# Fitting an antibody to the helical face of an Hpt domain

A helical surface that mixes greasy side chains with charged ones poses a problem: a binder must cover the nonpolar patches without stranding a charge away from water or a partner. Here that surface belonged to an Hpt domain-containing protein from Umboniibacter, and the binder was an antibody Fv. All structures and binding changes described here came from a computational model, and none was observed experimentally.

Target sequence: MAIALEINTSHFKDICCQQADIASSLLSQIRNDLPEISAALNSNNQDEILFAVHRLLGIGRYCGIGQLVVLSQQLESEGMRGTLNHAKLKELKKLSHQLSQWLDESEAWVANNFR

Starting antibody: VH: QVQLVQSGAEVKKPGASVKVSCKASGYTLTRSDNSWVRQAPGQGLEWMGVIQGSSLTMYAQKLQGRVTMTTDTSTSTAYMELRSLRSDDTAVYYCARELSPEYVVWGQGTTVTVSS VL: DIQMTQSPSSLSASVGDRVTITCRASEDVGDVGSWYQQKPGKAPKLLIYAHGDLATGVPSRFSGSGSGTDFTLTISSLQPEDFATYYCQQELLVITFGQGTKLEIK

Predicted complex (target, then binder):
Amino acid sequence: MAIALEINTSHFKDICCQQADIASSLLSQIRNDLPEISAALNSNNQDEILFAVHRLLGIGRYCGIGQLVVLSQQLESEGMRGTLNHAKLKELKKLSHQLSQWLDESEAWVANNFR
Amino acid sequence: QVQLVQSGAEVKKPGASVKVSCKASGYTLTRSDNSWVRQAPGQGLEWMGVIQGSSLTMYAQKLQGRVTMTTDTSTSTAYMELRSLRSDDTAVYYCARELSPEYVVWGQGTTVTVSS
Amino acid sequence: DIQMTQSPSSLSASVGDRVTITCRASEDVGDVGSWYQQKPGKAPKLLIYAHGDLATGVPSRFSGSGSGTDFTLTISSLQPEDFATYYCQQELLVITFGQGTKLEIK
Repeated sequence: MAIALEINTSHFKDICCQQADIASSLLSQIRNDLPEISAALNSNNQDEILFAVHRLLGIGRYCGIGQLVVLSQQLESEGMRGTLNHAKLKELKKLSHQLSQWLDESEAWVANNFR
Repeated sequence: QVQLVQSGAEVKKPGASVKVSCKASGYTLTRSDNSWVRQAPGQGLEWMGVIQGSSLTMYAQKLQGRVTMTTDTSTSTAYMELRSLRSDDTAVYYCARELSPEYVVWGQGTTVTVSS
Repeated sequence: DIQMTQSPSSLSASVGDRVTITCRASEDVGDVGSWYQQKPGKAPKLLIYAHGDLATGVPSRFSGSGSGTDFTLTISSLQPEDFATYYCQQELLVITFGQGTKLEIK
């Protein structure tokens, strides 16, 4: 698709102590969490939506996914002021879906990027 | 009124494990980050890690492999287990929950002493 | 990781003084800097979040400013209850605390 998810490989490898088994475990945990996050983003409860945004911000920081960090941070900051930007929320849902798709292939990615 | 109540002080020998509990009371929100921070005597705050949601954990690099953070949503309790204890793990261990960006609630702290 | 360096490491001041504590991040952390107060034997208390916003219940004599790599915490008129250690924190990439600033009141 037009927007490809970019992971800061150097940052993520540092978080994982350069170890593939740590990376695989962390990515598996994220994959297990994403269905709950996605359901919350699609809900009609603003508090649930903003908490899901906060969780994606954390994932973006941890994985080094700059697009996810920037968009989630903007949505969280605006939400603290009582404004939920629906256009940005739509874009965040797209990034979340791309992350889910990438995670389905993450075992190959780990094998290629960790020794 | 929101409170985090932690389990009591522990005295352990090197090589043992410790599991500290942190129970939320006075609030109904069950979807928050559960962070753990420790402080050795006379030292600063050291972030240990966080459990986000039901299973996503992110640990400080120096603690990878020795720490496990879990939650029990039925009791609104978070747990932190630190294994293979050494004397430099002697510290006060705090749990914290961010209820909103402007309001973070802290537990009272749990003193863990590791000595032979 | 992002390193947070506080200055000064300790200071003594009198009731009524204006006090400024500085935090420098090794990388640009935008507006996700925070300040905590900790009194002896107590858990930390959030004072400032988003580099300049007051946390719930914090007196207006506390203020934060700065962005990017440099943040400050200012107490405009020091009170006896402000004796504490102050920590800066960033949450951009893996949470990091500064080493702390001990404020002693004369």

Residues are numbered sequentially along each chain, not by an antibody scheme. Each mutant was made from the running best, initially the starting antibody, and compared with it.

## Heavy D33E and heavy S55E

The predicted affinity conferred by heavy D33E with heavy S55E trailed that of the running best. Heavy D33, in CDR-H1, had hydrogen-bonded to target H54, and heavy S55, in CDR-H2, to target D33. The mutant could not be placed reliably on the target. Longer side chains may have overshot these partners, and glutamate at heavy 55 would have faced another acid, but the effects could not be separated.

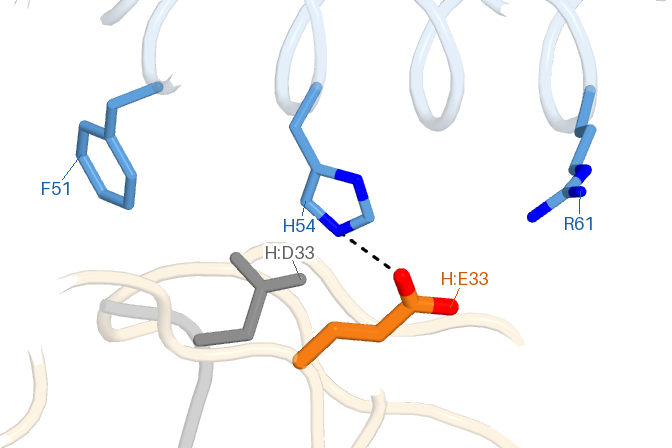
Heavy D33E near target F51, H54 and R61, with the old side chain gray, the new one orange and target residues blue. Only one of the repeated predictions is pictured each time, with dashes for its possible hydrogen bonds; a bond that most other predictions lack is treated as absent in the text.

## Heavy R31S

For binding to the target, heavy R31S was predicted to be harmful. This CDR-H1 arginine had rested against target F51, and with serine the model found no dependable binding mode. Arginine offers a long chain and a flat charged tip to an aromatic ring, which serine was probably too short to reach.

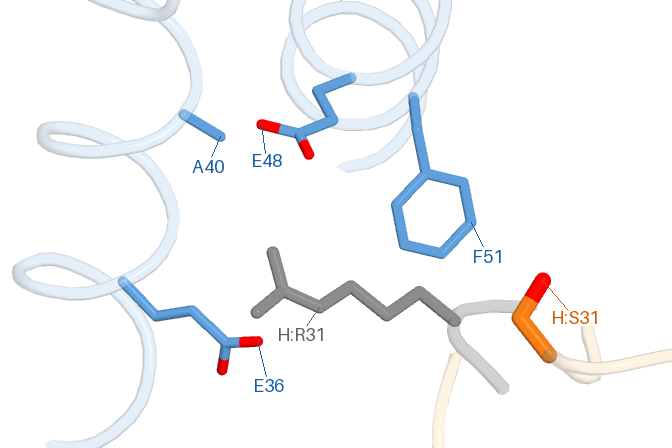
Heavy R31S with target E36, A40, E48 and F51.

## Heavy L56E and heavy P101R

Against the running best, the mutant carrying heavy L56E and heavy P101R was predicted to bind more weakly. Heavy L56, in CDR-H2, had nestled against target Q29, I30 and I59, while heavy P101, in CDR-H3, had no lasting contact. The mutant's placement was uncertain, and either new charge could have been responsible.

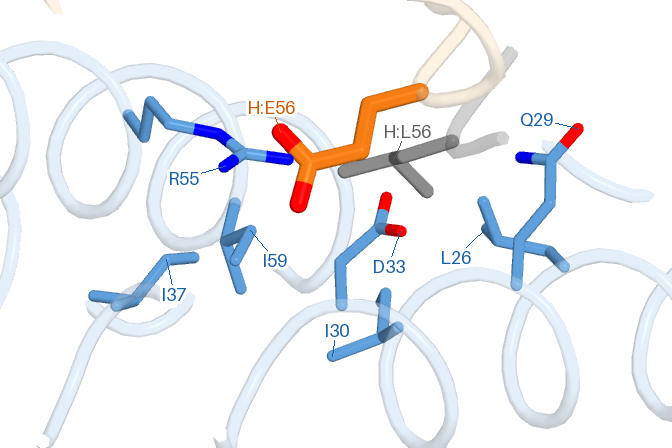
Heavy L56E with target L26, Q29, I30, D33, I37, R55 and I59.

## Heavy L56E

The mutant with heavy L56E alone showed reduced binding in the model. Again no trustworthy complex emerged, so this mutation was sufficient for a loss. A carboxylate is costly to strip of water, and target I30 and I59, which had suited leucine, would offer it no compensation.

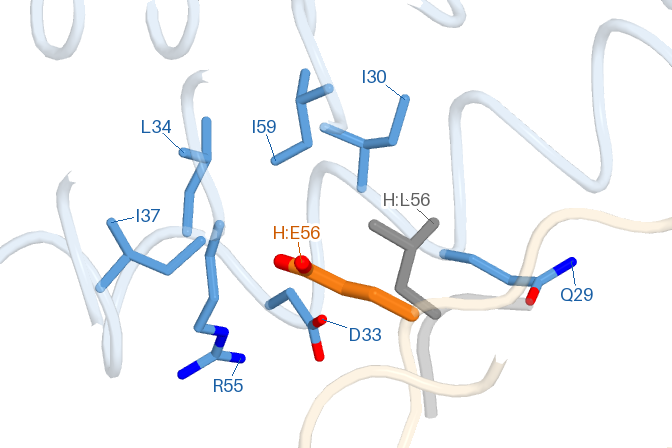
Heavy L56E, laid onto the earlier design's pose, with target Q29, I30, D33, L34, I37, R55 and I59.

## Light V94G

According to the model, light V94G likely enhanced binding. The CDR-L3 valine had touched target I15 and Y62. Glycine gave up those contacts and formed a backbone-to-backbone hydrogen bond with target R61. Removing the branched side chain may have given the loop the room or flexibility to settle closer. This mutant became the running best.

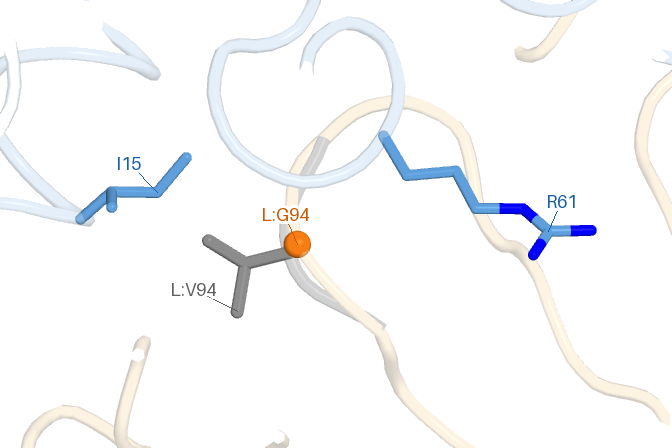
Light V94G with target I15 and R61, the old binder laid onto the new pose.

## Heavy S100V and light L93A

For heavy S100V with light L93A, the computed result was approximate parity with the running best. Valine in CDR-H3 met target M80, as serine had. In CDR-L3, alanine kept leucine's contact with target H11 but lost N8 and G64. The backbone bond from light G94 also disappeared, while heavy L56 gained target Y62. Gains and losses may have cancelled, and neither mutation was kept.

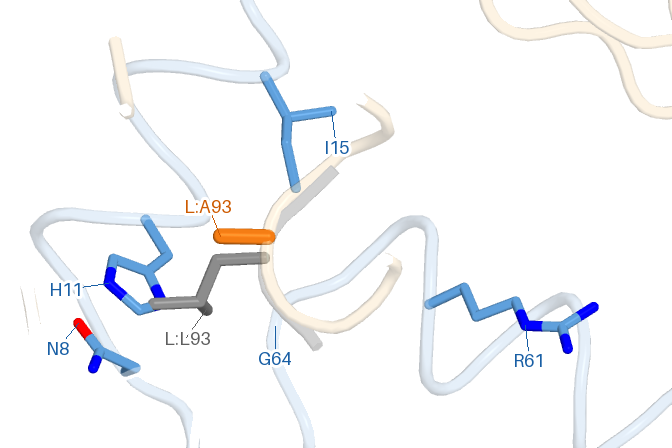
Light L93A with target N8, H11, I15, R61 and G64.

## Heavy L56M and light E27D

The affinity computed for heavy L56M with light E27D fell below that of the running best. Heavy L56 had by now kept steady contact only with target Q29, whereas methionine reached I30 and I59. Neither acid at light 27, in CDR-L1, engaged the target consistently, and heavy Q64 in the framework lost target I22. The new nonpolar contacts looked suitable, so the contacts did not clearly explain the loss.

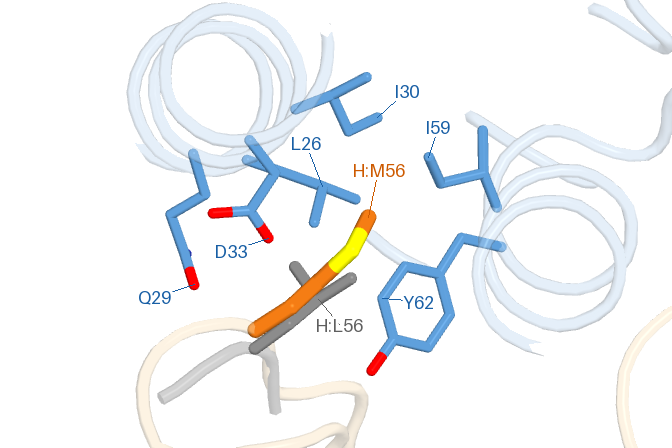
Heavy L56M with target L26, Q29, I30, D33, I59 and Y62.

## Heavy L56K and light L93H

Heavy L56K with light L93H was predicted to be very harmful to binding. The leucines had touched target Q29 (heavy 56) and target N8, H11 and G64 (light 93), and the mutant had no reliable placement. Lysine, like glutamate, may have been a poor match for the nearby target isoleucines, though the more polar histidine could also have contributed.

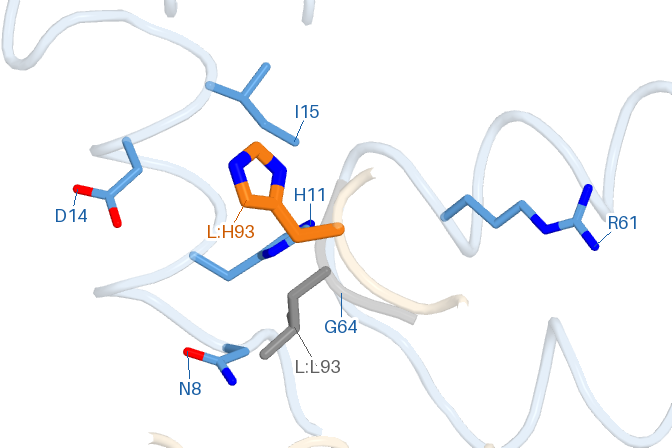
Light L93H with target N8, H11, D14, I15, R61 and G64.

## Light G94E

Beside the running best, the light G94E mutant was expected to bind far more weakly. Glycine's backbone had bonded to target R61, but with glutamate the model settled on no convincing complex, despite that arginine's opposite charge. Since glycine had also outperformed valine, this position seemed to need minimal bulk or an unusually flexible backbone.

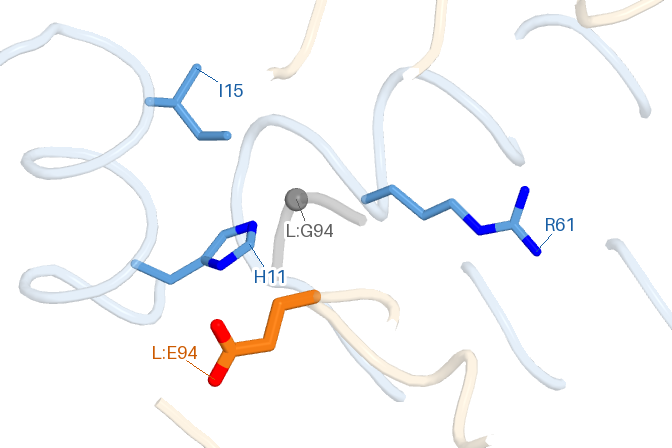
Light G94E with target H11, I15 and R61.

## Heavy L56I and heavy S100T

The mutant with heavy L56I and heavy S100T showed improved predicted binding. Where leucine had held only target Q29, isoleucine lay against Q29, I30, D33, I59 and Y62. Threonine preserved serine's contact with target M80. Heavy Q52 gained a hydrogen bond to target R55 and contact with Y62, and the heavy S55 backbone bonded to target Q29. An unfavorable approach of heavy E98 to target E76 disappeared, as did the light G94 backbone bond.

Isoleucine's branching may have filled the nonpolar patch better, but neither mutation was tested alone. Both entered the running best.

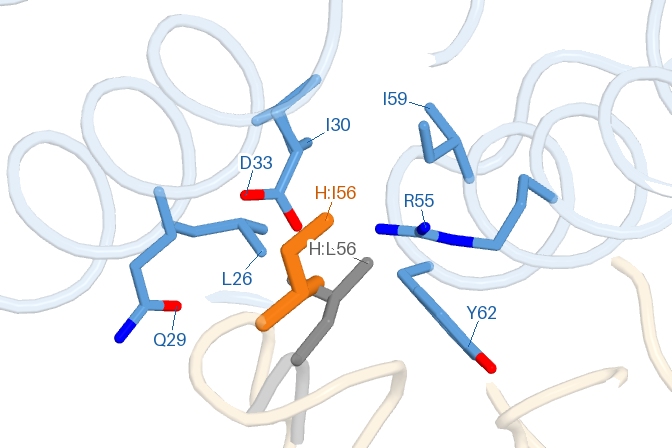
Heavy L56I with target L26, Q29, I30, D33, R55, I59 and Y62.

## Heavy T30G and light Y49R

The model indicated that heavy T30G with light Y49R likely diminished binding. Heavy T30, in CDR-H1, had only grazed target F51, and glycine made no lasting contact. Light Y49, in the framework, had hydrogen-bonded to target S77, whereas arginine sat close to target R81. Trading a hydrogen bond for repulsion was a plausible cause, though heavy Q52 and I56 also lost target Y62.

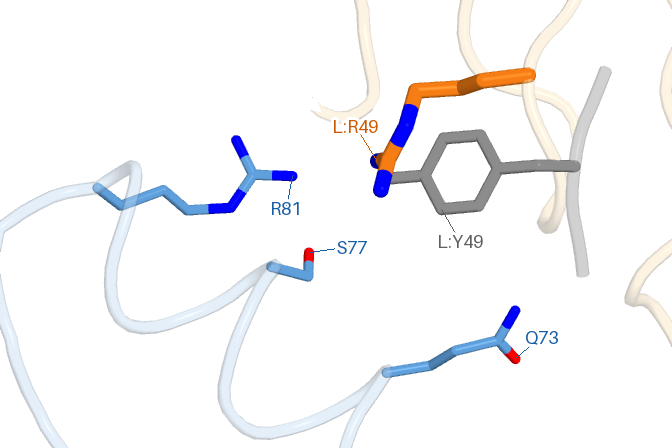
Light Y49R with target Q73, S77 and R81.

## Heavy P101G and heavy E102V

For heavy P101G with heavy E102V, the prediction was a loss relative to the running best. In CDR-H3, proline had leaned on target Q73 and E76, and glutamate had formed a salt bridge with target R81. Glycine merely brushed target L57 and R61, and valine found no steady partner. Heavy D33 gained hydrogen bonds to target H54, but these apparently did not offset a looser loop, the missing ion pair and lost CDR-H2 contacts.

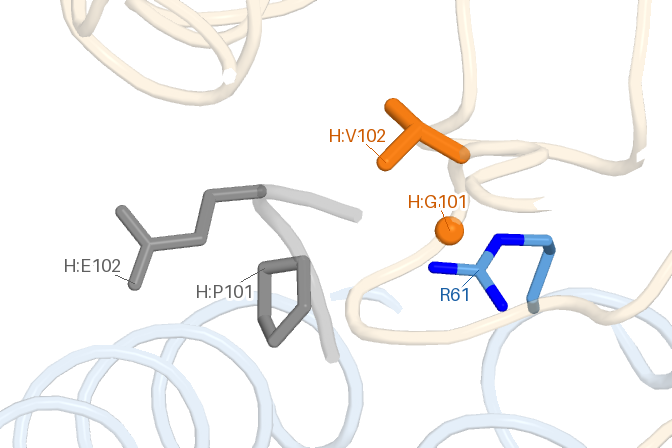
Heavy P101G and heavy E102V with target R61, the old binder laid onto the new pose.

## Heavy R31Q

The modelled affinity of heavy R31Q lagged behind that of the running best. Glutamine did not maintain arginine's contact with target F51. Heavy Q52 and I56 also lost target Y62, and the salt bridge from heavy E102 broke. Together with the serine result, this suggested that arginine's reach or charge helped seat the heavy chain.

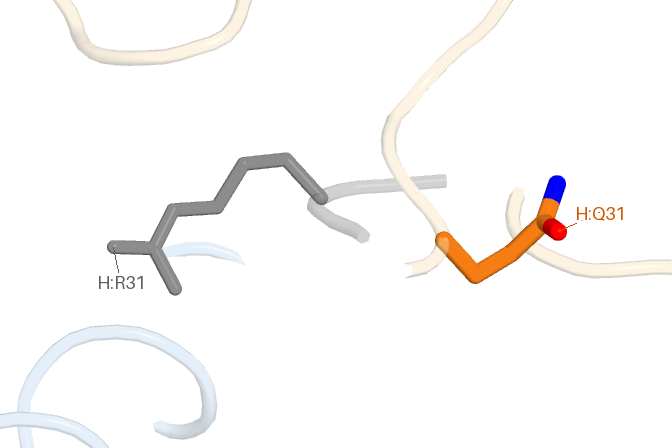
Heavy R31Q, the old binder laid onto the new pose, with no target residue close enough to be drawn.

## Heavy S32T and light L92V

Heavy S32T with light L92V was strongly detrimental to predicted binding. Neither residue at heavy 32, in CDR-H1, touched the target consistently. Light L92, in CDR-L3, had lain against target G64, while the shorter valine only skimmed R61. Heavy E98 lost its backbone bond to target H54 and again neared target E76, and light V32 lost target V69. Branching next to the backbone may have disturbed either loop, but the size of the loss was hard to explain from contacts.

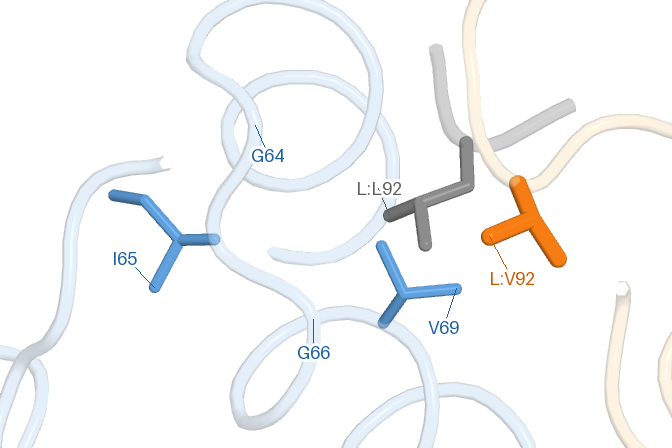
Light L92V with target G64, I65, G66 and V69.

## Heavy I56G and light L93T

Compared with the running best, the mutant with heavy I56G and light L93T bound far more weakly in the prediction. Heavy I56 had covered the patch around target I30 and I59, and light L93 had touched target H11. No credible arrangement was found for the mutant. Glycine would have left that patch uncovered, although threonine's share of the loss remained unknown.

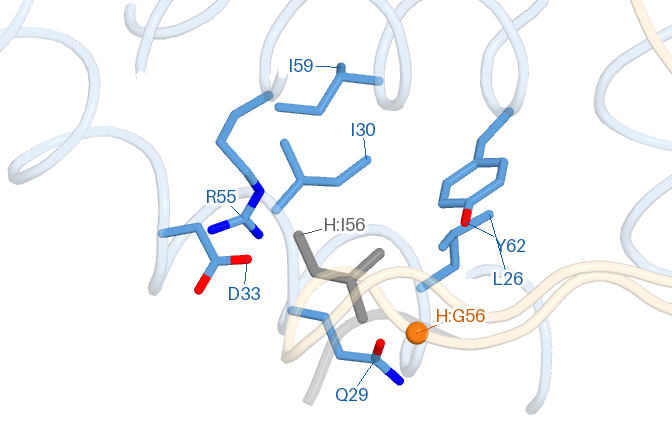
Heavy I56G with target L26, Q29, I30, D33, R55, I59 and Y62.

## Heavy G53S and heavy M58F

The mutant combining heavy G53S and heavy M58F showed better binding in the model. Both sites lay in CDR-H2. Serine reached target F51, where glycine had made no steady contact. Methionine had touched target I15 and Y62, whereas phenylalanine met L26, Y62 and C63, a nonpolar setting suited to a ring.

The antibody shifted on the target. Heavy D33 exchanged its hydrogen bond to target Y62 for one to H54, and heavy W47 in the framework met Y62 as heavy Q52 left it. The gain belonged to the pair, and both were kept.

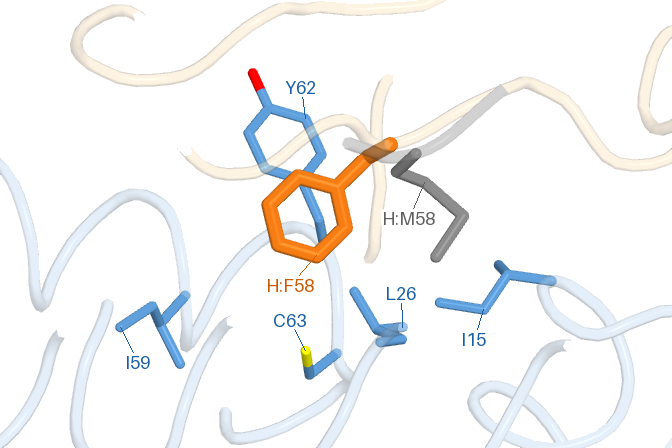
Heavy M58F with target I15, L26, I59, Y62 and C63.

## What the predictions favored

The best design overall carried light V94G and heavy G53S, L56I, M58F and S100T. It was predicted to bind far better than the starting antibody, with a confidently modelled interface.

Final antibody: VH: QVQLVQSGAEVKKPGASVKVSCKASGYTLTRSDNSWVRQAPGQGLEWMGVIQSSSITFYAQKLQGRVTMTTDTSTSTAYMELRSLRSDDTAVYYCARELTPEYVVWGQGTTVTVSS VL: DIQMTQSPSSLSASVGDRVTITCRASEDVGDVGSWYQQKPGKAPKLLIYAHGDLATGVPSRFSGSGSGTDFTLTISSLQPEDFATYYCQQELLGITFGQGTKLEIK

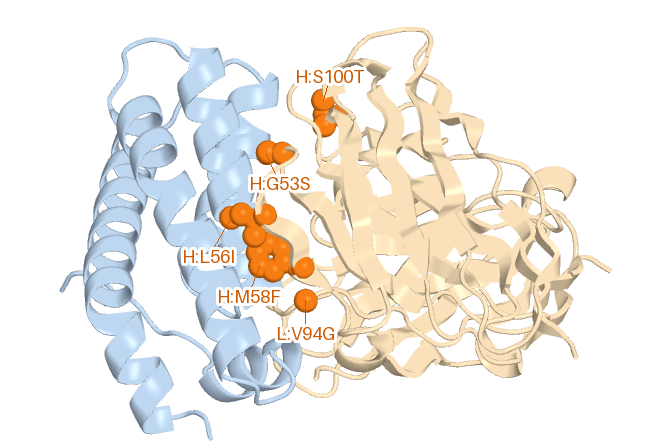
The final complex, with the target pale blue, the binder pale orange and side chains that differ from the start as orange spheres.

The predictions favored nonpolar cover from CDR-H2: isoleucine at heavy 56 against target I30 and I59, and phenylalanine at heavy 58 against target L26, Y62 and C63. At heavy 31 they favored arginine, which in the final model touched target F51 and formed a salt bridge with E48. Short polar side chains accompanied these, with heavy S53 beside target F51, heavy D33 bonded to target H54 and heavy S55 to target D33. Heavy T100 and P101 lay against target M80.

On the light chain, the predictions favored glycine at 94, whose backbone bonded to target R61 while light E91 paired with that arginine's charge. Leucine remained at light 92 and 93, although alanine at 93 was tolerated in one paired mutant.

They argued against charge or a missing side chain at heavy 56, shorter residues at heavy 31, bulk at light 94 and a positive charge facing target R81. Of these warnings, only those against glutamate at heavy 56, serine or glutamine at heavy 31, and valine or glutamate at light 94 rested on single mutations.